The target was a bacterial DNA binding HTH domain-containing protein.

Target sequence: MQLRDQLERLIEDLVARGVRYEEALGEFEKRFIAHVLTRAGGNLGKAAELLGMHRNTLSRKIAEHRLRRP

Starting antibody Fv, numbered sequentially along each chain: VH: EVQLVESGGGLVQPGGSLRLSCAASGFTLSDFFIHWVRQAPGKGLEWVASIWSYVEIESYADSVKGRFTISADTSKNTAYLQMNSLRAEDTAVYYCARTEIDDSPGGPYFDYWGQGTLVTVSS VL: DIQMTQSPSSLSASVGDRVTITCRASQSISNYLAWYQQKPGKAPKLLIYSASSLQSGVPSRFSGSRSGTDFTLTISSLQPEDFATYYCQQYFETPFTFGQGTKVEIK

Co-folded model of the target and the binder:
């Protein structure tokens, strides 16, 4: 596994395509949360623990990223 | 009305392949986890695989990893289970079912199930 | 993986009886426990979620409770339509796992 190398290639591609900083961070956070939530089977408490954030913070970020339909 | 309808079951030889479909109606498939849960004749329930098609994330039970692939076609509101290298122990009724993507509205329990489709793996 | 040990495997009861089914988790699952009813040839049907919350449309004779890692489904007065197999299921984490089932039969 070459995690650092994969990350470097991703960052280079994003910069080359002109992706804005805020857009890149937002998409990364959305994808990271979605993967952790999937591993936790939809359990917010467990997902929040794995992400290192409070349950209320995670719930707000899920809504902000539209991962749950209102 | 929320409905899940499985199809594609049948008789297949060991080592063979089969593709199951789960057609969803009454809800948008990408708003939920969609799962396959199987039940061998006279036995209990076993979770097999899940997909969250909105973000294209899949997960699998250890017993099927490398042999089964879950997928979805959101334009047809349908999920699929591609089953390869089938074994006798894969013989079961296969249900599709859904769960919420988190526990905020009440939790990720299986709230709706299809009626199931039978897969028989036999010589 | 979280193992769900359900008991009894089967029981015989008469209409009007109080029926109790138990399920034990191999580790803490908080209240992320569901109960399902399954009749022959049919898909499972959700009865109870969050250990004790009654699903909409489910009769009030069904109830669930939790004590640590022990969970109980109670049918206060068994009706003819309640003869079925019952499963517990944890949804605390993947892989989701089920108890082996409890068949409730007419005496």
């Amino acid at each position: 596994m070459q995690l650092r190398d994969q990350l470097e290639r991703l960052i280079e591609d994003l910069v080359a395509r002109g992706v804005r900083y805020e857009e890149a961070l937002g998409e990364f956070e959305k994808r990271f949360i979605a993967h952790v939530l999937t591993r936790a089977g939809g359990n917010l408490g467990k997902a929040a623990e794995l992400l290192g954030m409070h349950r209320n913070t995670l719930s707000r970020k899920i809504a902000e990223h539209r991962l749950r339909r209102p | 009305e929320v409905q899940l309808v499985e199809s594609g079951g049948g008789l297949v030889q060991p080592g063979g392949s089969l593709r199951l479909s789960c057609a969803a109606s009454g809800f948008t498939l990408s708003d939920f986890f969609i799962h396959w849960v199987r039940q061998a004749p006279g036995k209990g329930l076993e979770w097999v695989a899940s997909i969250w098609s909105y973000v294209e994330i899949e997960s699998y039970a250890d017993s099927v990893k490398g042999r089964f692939t879950i997928s979805a076609d959101t334009s047809k509101n349908t999920a699929y289970l591609q089953m390869n290298s089938l074994r006798a122990e894969d013989t079961a009724v296969y249900y599709c079912a859904r769960t919420e993507i988190d526990d905020s509205p009440g939790g990720p329990y299986f709230d709706y199930w299809g009626q199931g489709t039978l897969v028989t793996v036999s010589s | 993986d979280i193992q769900m040990t359900q008991s009894p495997s089967s029981l015989s009861a008469s209409v009007g009886d109080r029926v109790t089914i138990t399920c034990r988790a191999s580790q803490s699952i908080s209240n992320y426990l569901a109960w399902y009813q399954q009749k022959p040839g049919k898909a499972p049907k959700l009865l109870i979620y969050s250990a004790s919350s009654l699903q909409s449309g489910v009769p009030s004779r069904f109830s669930g409770s939790r004590s640590g890692t022990d969970f109980t489904l109670t049918i206060s007065s068994l009706q003819p339509e309640d003869f079925a197999t019952y499963y517990c299921q944890q949804y605390f984490e993947t892989p989701f796992t089920f108890g082996q089932g409890t068949k409730v039969e007419i005496k």

All structures and binding effects described here were predicted by a model, and none was measured in an experiment.

The first mutant carried VH D31V/W52F/I101L. VH D31 had formed a salt bridge with target R69, VH W52 had rested against target A34, L37 and L67, and VH I101 had touched target R68. Once these changes were introduced, the predicted interaction weakened greatly. No reliable bound structure emerged, so contacts could not explain the loss, and the starting design remained the parent sequence.

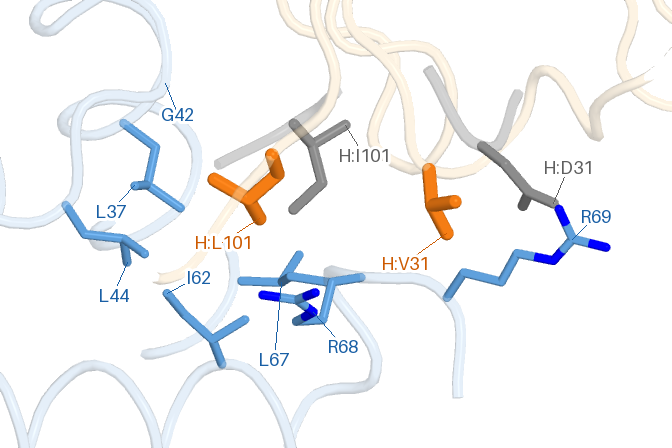
VH I101L and D31V beside target L37, I62, R68 and R69, with old side chains in gray, new ones in orange and target residues in blue. Throughout, dashed lines are the polar contacts of just the one model drawn; some don't hold up in repeat predictions, and the text doesn't count them.

VH W52F/D102S paired the smaller aromatic ring with a change in CDR-H3, where VH D102 had contacted target L37 and L44 and formed a salt bridge with R68. The binder bearing this pair was predicted to fall far short of the parent sequence. Its placement on the target was uncertain, and the effects of the two changes could not be separated.

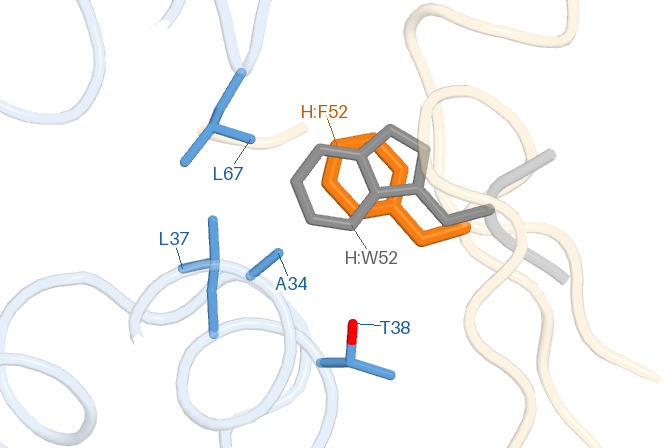
VH W52F with target A34, L37, T38 and L67.

VH W52F/I101L altered the tryptophan lying on target A34, L37 and L67 and the isoleucine beside target R68. Modeling suggested that the binder lost much of its affinity. Again there was no dependable structure, but the result showed that a large loss did not require VH D31V.

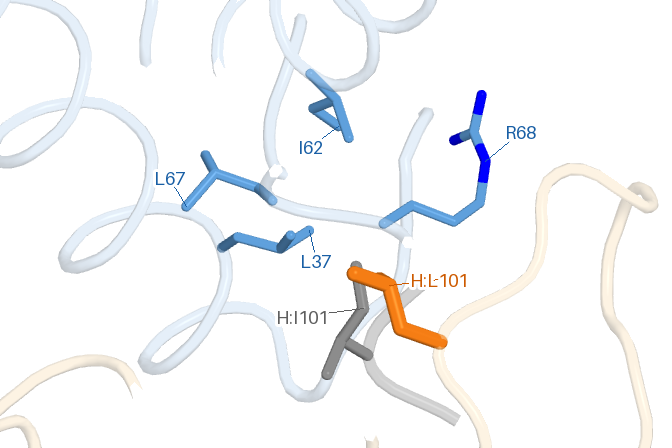
VH I101L, superimposed on the parent complex, with target L37, I62, L67 and R68.

The next mutant combined VH I101L with VL T94L. The isoleucine had touched target R68, and the threonine had hydrogen-bonded to the backbone of target R39. According to the model, the pair likely enhanced binding, and it became part of the parent sequence. VH L101 now lay among target L37, G42, L44 and I62, while VL L94 touched target T38 and G41 and bonded to R39 through its own backbone. Nearby, VH F32 and E100 gained contacts with target R69, and VH D102 gained a backbone hydrogen bond to target G42. Leucine branches farther from the backbone than isoleucine, which may have helped VH L101 reach the nonpolar patch, although neither change was tested alone.

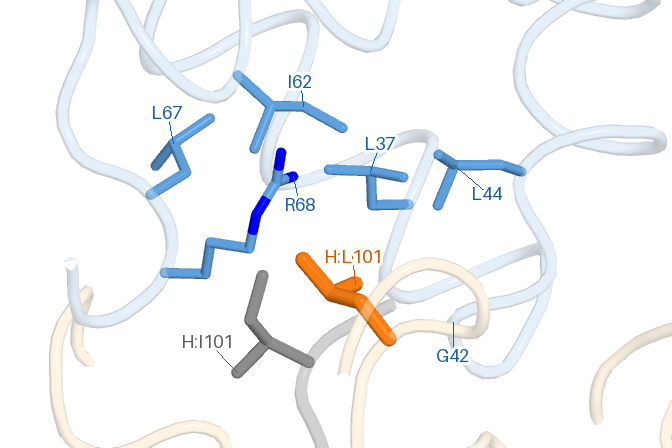
VH I101L with target L37, G42, L44, I62 and R68.

VH D31V/Y54D followed. In the updated parent sequence, VH D31 lay against target R69, while VH Y54 touched target L67 and hydrogen-bonded to the backbone of R66. With both changes in place, the computed interaction strengthened, and both were carried forward. VH V31 contacted target R68 and R69, whereas VH D54 had no stable partner, and VL Y32 lost its hydrogen bond to target N43. Valine may have suited the aliphatic stems of the arginines, and the new aspartate preserved the binder's net charge near this basic segment. Their separate contributions were unknown.

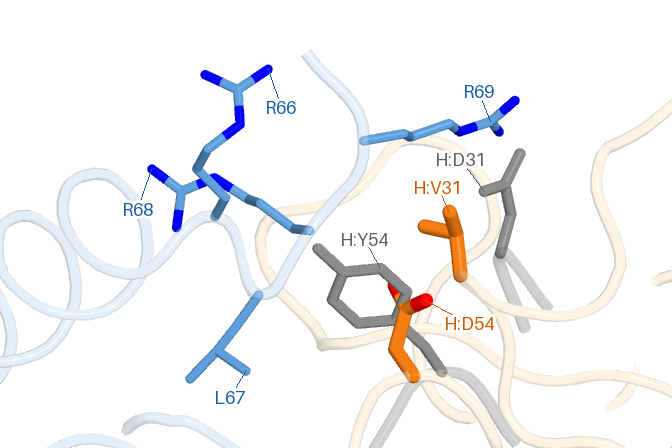
VH D31V and Y54D with target R66, L67, R68 and R69.

VH W52F/D102S was then joined by VL N31S. VH W52 still covered target A34, L37 and L67. VH D102 now hydrogen-bonded to the backbone of target G42 and L44 and formed a salt bridge with R55, while VL N31 made no lasting contact. This binder greatly underperformed the parent sequence in the prediction, and the model found no convincing binding mode from which to read a cause.

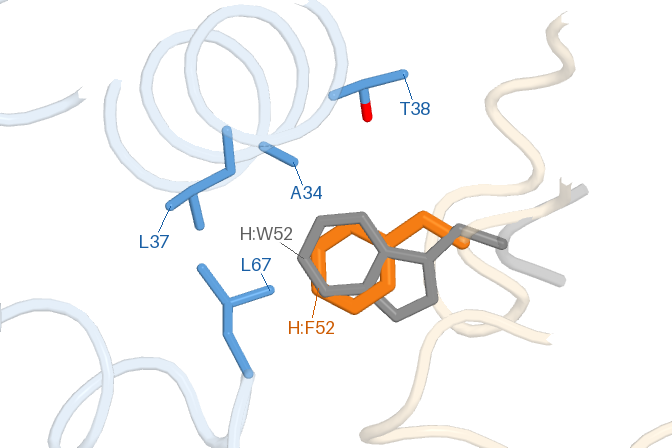
VH W52F beside target A34, L37, T38 and L67.

VH D102R with VL Y32I reversed the charge facing target R55 and replaced a tyrosine resting on target N43. Modeling indicated a steep loss of affinity. The complex was too uncertain to inspect. Repulsion between the new arginine and target R55 was a plausible cause, but loss of the aromatic ring could also have contributed.

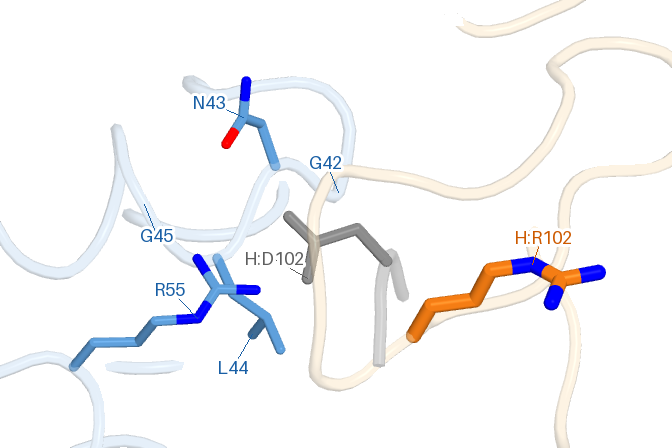
VH D102R with target G42, N43, L44, G45 and R55.

VH F32D/I57S with VL Y32E placed smaller, more polar side chains at three packing positions. VH F32 had touched target R69, VH I57 had lain along target A34, H35 and T38, and VL Y32 had met target N43. By the model's account, these changes likely diminished binding severely. No trustworthy structure resulted, though removing so much nonpolar surface may have cost more than the added acids could recover from a basic target.

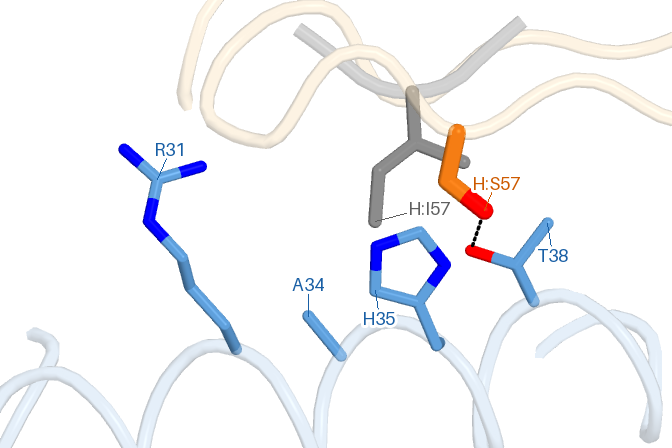
VH I57S with target R31, A34, H35 and T38.

Another mutant carried VH F33H/D102Q and VL Y91T. VH F33 had contacted target T38, VH D102 had engaged target G42 through L44 as well as R55, and the backbone of VL Y91 had bonded to target N43. Once the three changes were made, the modeled interaction became far weaker. Without a well-defined complex, the loss could not be traced to any one of them.

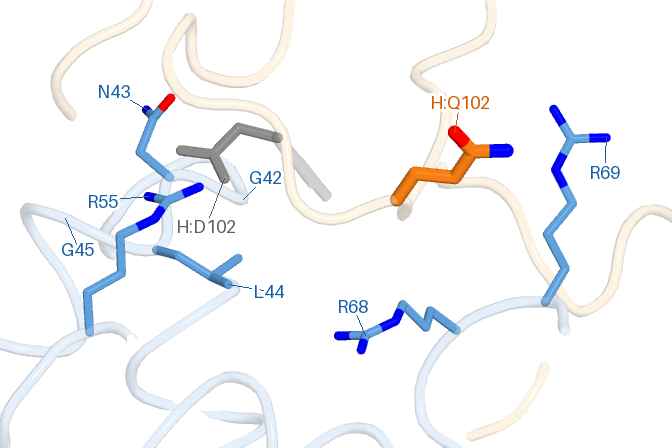
VH D102Q, overlaid on the parent complex, with target G42, N43, L44 and R55.

VH V55Q/P105D replaced a valine that touched target A34 and bonded through its backbone to target R31, together with a proline lying against target R69. The resulting binder was predicted to perform far below the parent sequence. VH Q55 kept the valine's contacts, added a hydrogen bond to target R31 and reached L67, but VH D105 found no steady partner. Target R69 exchanged its salt bridge with VH E100 for one with VH D54. Loss of the proline's rigidity and packing may have outweighed the new contacts.

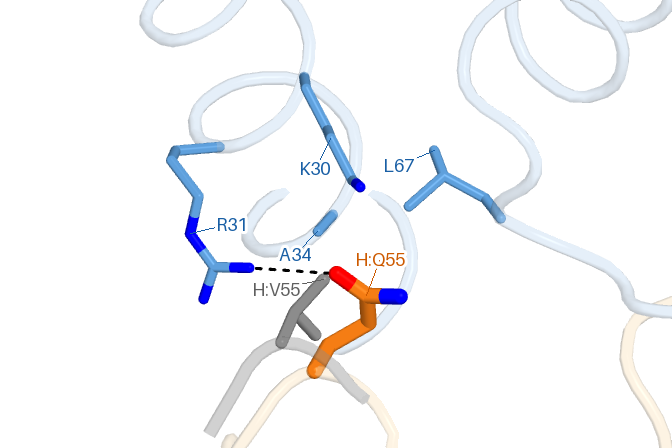
VH V55Q with target K30, R31, A34 and L67.

VH V55R with VL F96S changed the same valine beside target A34 and a phenylalanine resting on target G41. Modeling suggested that affinity dropped sharply, and it gave no reliable arrangement of the partners. A positive charge near target K30 and R31 may have been unfavorable, as may the removal of a ring from the glycine's exposed backbone.

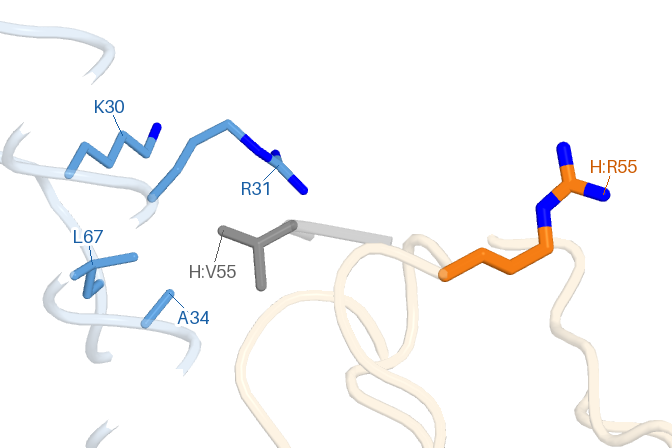
VH V55R, placed on the parent complex, with target K30, R31, A34 and L67.

VH F33N/D103W came next. VH F33 had touched target T38, while VH D103 had contacted target L44, hydrogen-bonded to target S59 and formed a salt bridge with target R68. The model indicated that the pair likely reduced binding greatly. The bound structure was unresolved, but both the lost aromatic contact and a bulky ring in place of a paired charge were possible causes.

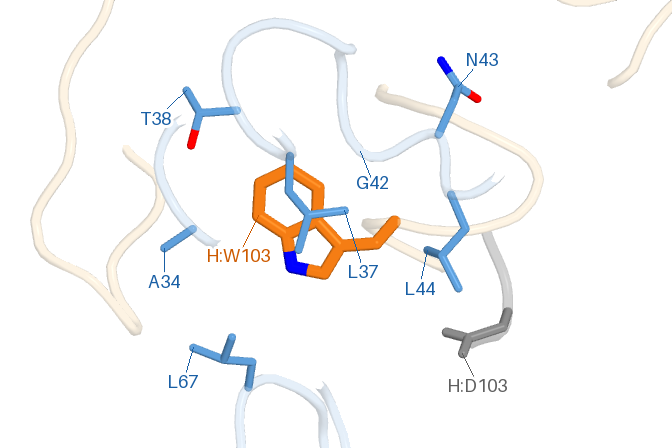
VH D103W, superimposed on the parent complex, with target L37, T38, G42, N43 and L44.

VH L101I with VL L94I exchanged two leucines for their isomer. VH L101 had contacted target L37, G42 and I62, and VL L94 had touched target T38 and shared a backbone hydrogen bond with R39. With the isoleucines introduced, the predicted interaction weakened drastically. VH I101 left the nonpolar patch and returned to target R68, while VL I94 touched target T38 and R39 without the hydrogen bond. Since size and hydrophobicity hardly changed, branching probably mattered at one or both positions.

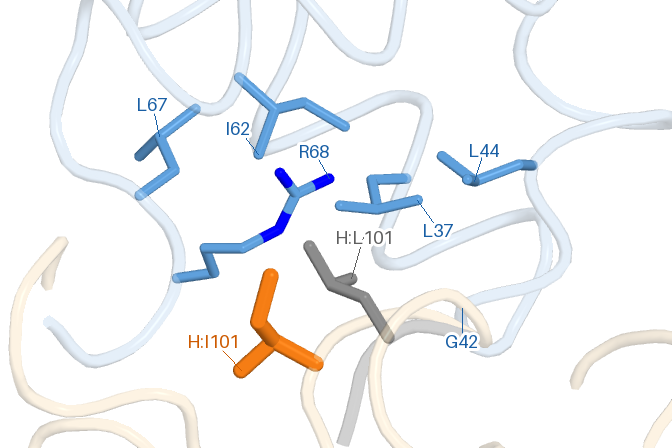
VH L101I with target L37, G42, L44, I62 and R68.

VH W52F/D102S was also combined with VL Y91R. VH W52 had covered target A34, L37 and L67, VH D102 had held target G42 through L44 and R55, and the VL Y91 backbone had bonded to target N43. The binder bearing these changes outperformed the parent sequence in the model and replaced it. VH F52 kept the tryptophan's partners, VH S102 made backbone-to-backbone hydrogen bonds with target G42 and L44, and VL R91 bonded to the backbone of target G41. VH L101 gained a backbone hydrogen bond to target R68, although the salt bridges to target R55 and K46 were lost.

The same VH pair had fared badly on this parent sequence alongside VL N31S, and on the starting design by itself. VL R91 therefore probably made the difference, perhaps by securing the target's glycine-rich loop, though it was never tested alone.

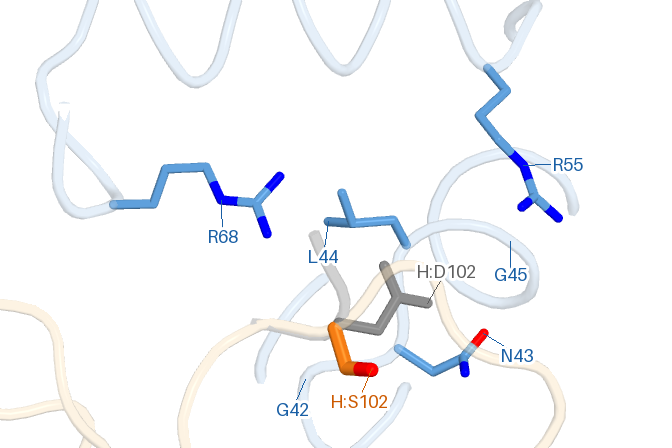
VH D102S with target G42, N43, L44, R55 and R68.

VH S59R/D103S with VL Y32F was built on this new parent sequence. VH S59 had only grazed target T38, and VL Y32 had rested on target N43. VH D103 had touched target L44, bonded through its backbone to R55 and formed a salt bridge with R68. Modeling suggested a large loss of affinity, so the changes were not kept. No dependable structure was available, but removing an acid and adding an arginine may have been a poor match for the basic surface.

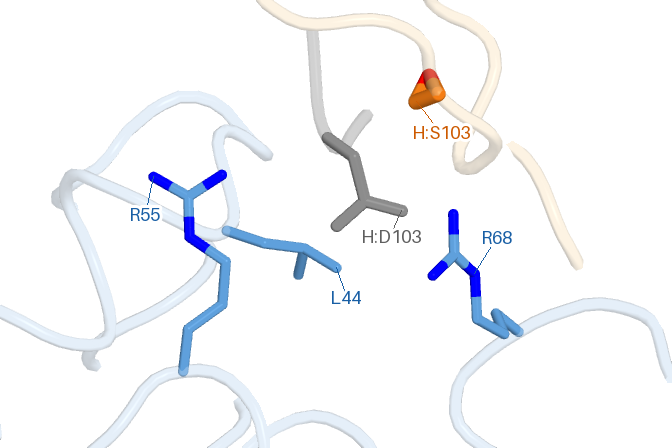
VH D103S, overlaid on the parent complex, with target L44, R55 and R68.

The best design overall carried VH D31V/W52F/Y54D/I101L/D102S and VL Y91R/T94L. It was predicted to bind far better than the starting design, and its interface was modeled with confidence.

Final sequence: VH: EVQLVESGGGLVQPGGSLRLSCAASGFTLSVFFIHWVRQAPGKGLEWVASIFSDVEIESYADSVKGRFTISADTSKNTAYLQMNSLRAEDTAVYYCARTELSDSPGGPYFDYWGQGTLVTVSS VL: DIQMTQSPSSLSASVGDRVTITCRASQSISNYLAWYQQKPGKAPKLLIYSASSLQSGVPSRFSGSRSGTDFTLTISSLQPEDFATYYCQQRFELPFTFGQGTKVEIK

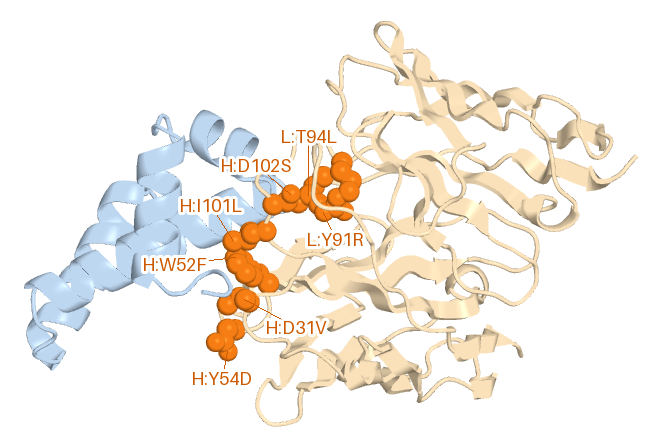
The final complex, with the target in pale blue, the binder in pale orange and side chains that differ from the start as orange spheres.

Taken together, the predictions favored nonpolar side chains of suitable shape over the target's helices. Leucine at VH 101 reached target L37, L44 and I62, while an aromatic ring at VH 52, with VH F33, V55 and I57, covered the face around target A34 and T38. At the basic tail, VH V31 and F32 supplied packing, and the acids VH E100 and D103 paired with target R69 and R68, respectively.

Along target G41 through L44, the predictions favored hydrogen bonds to the backbone from VH S102 and VL R91, flanked by the rings of VH P108, VL Y32 and VL F96. Some preferences held only as combinations: VH F52 and S102 were favored only with VL R91, and leucine at VH 101 came into favor together with leucine at VL 94.

The disfavored mutants put isoleucine at those two leucine sites, made packing residues polar, removed VH D103 or P105, or placed arginine or glutamine at VH 55 or 102. Because every mutant carried several changes, these predicted penalties applied more firmly to the combinations than to any single residue.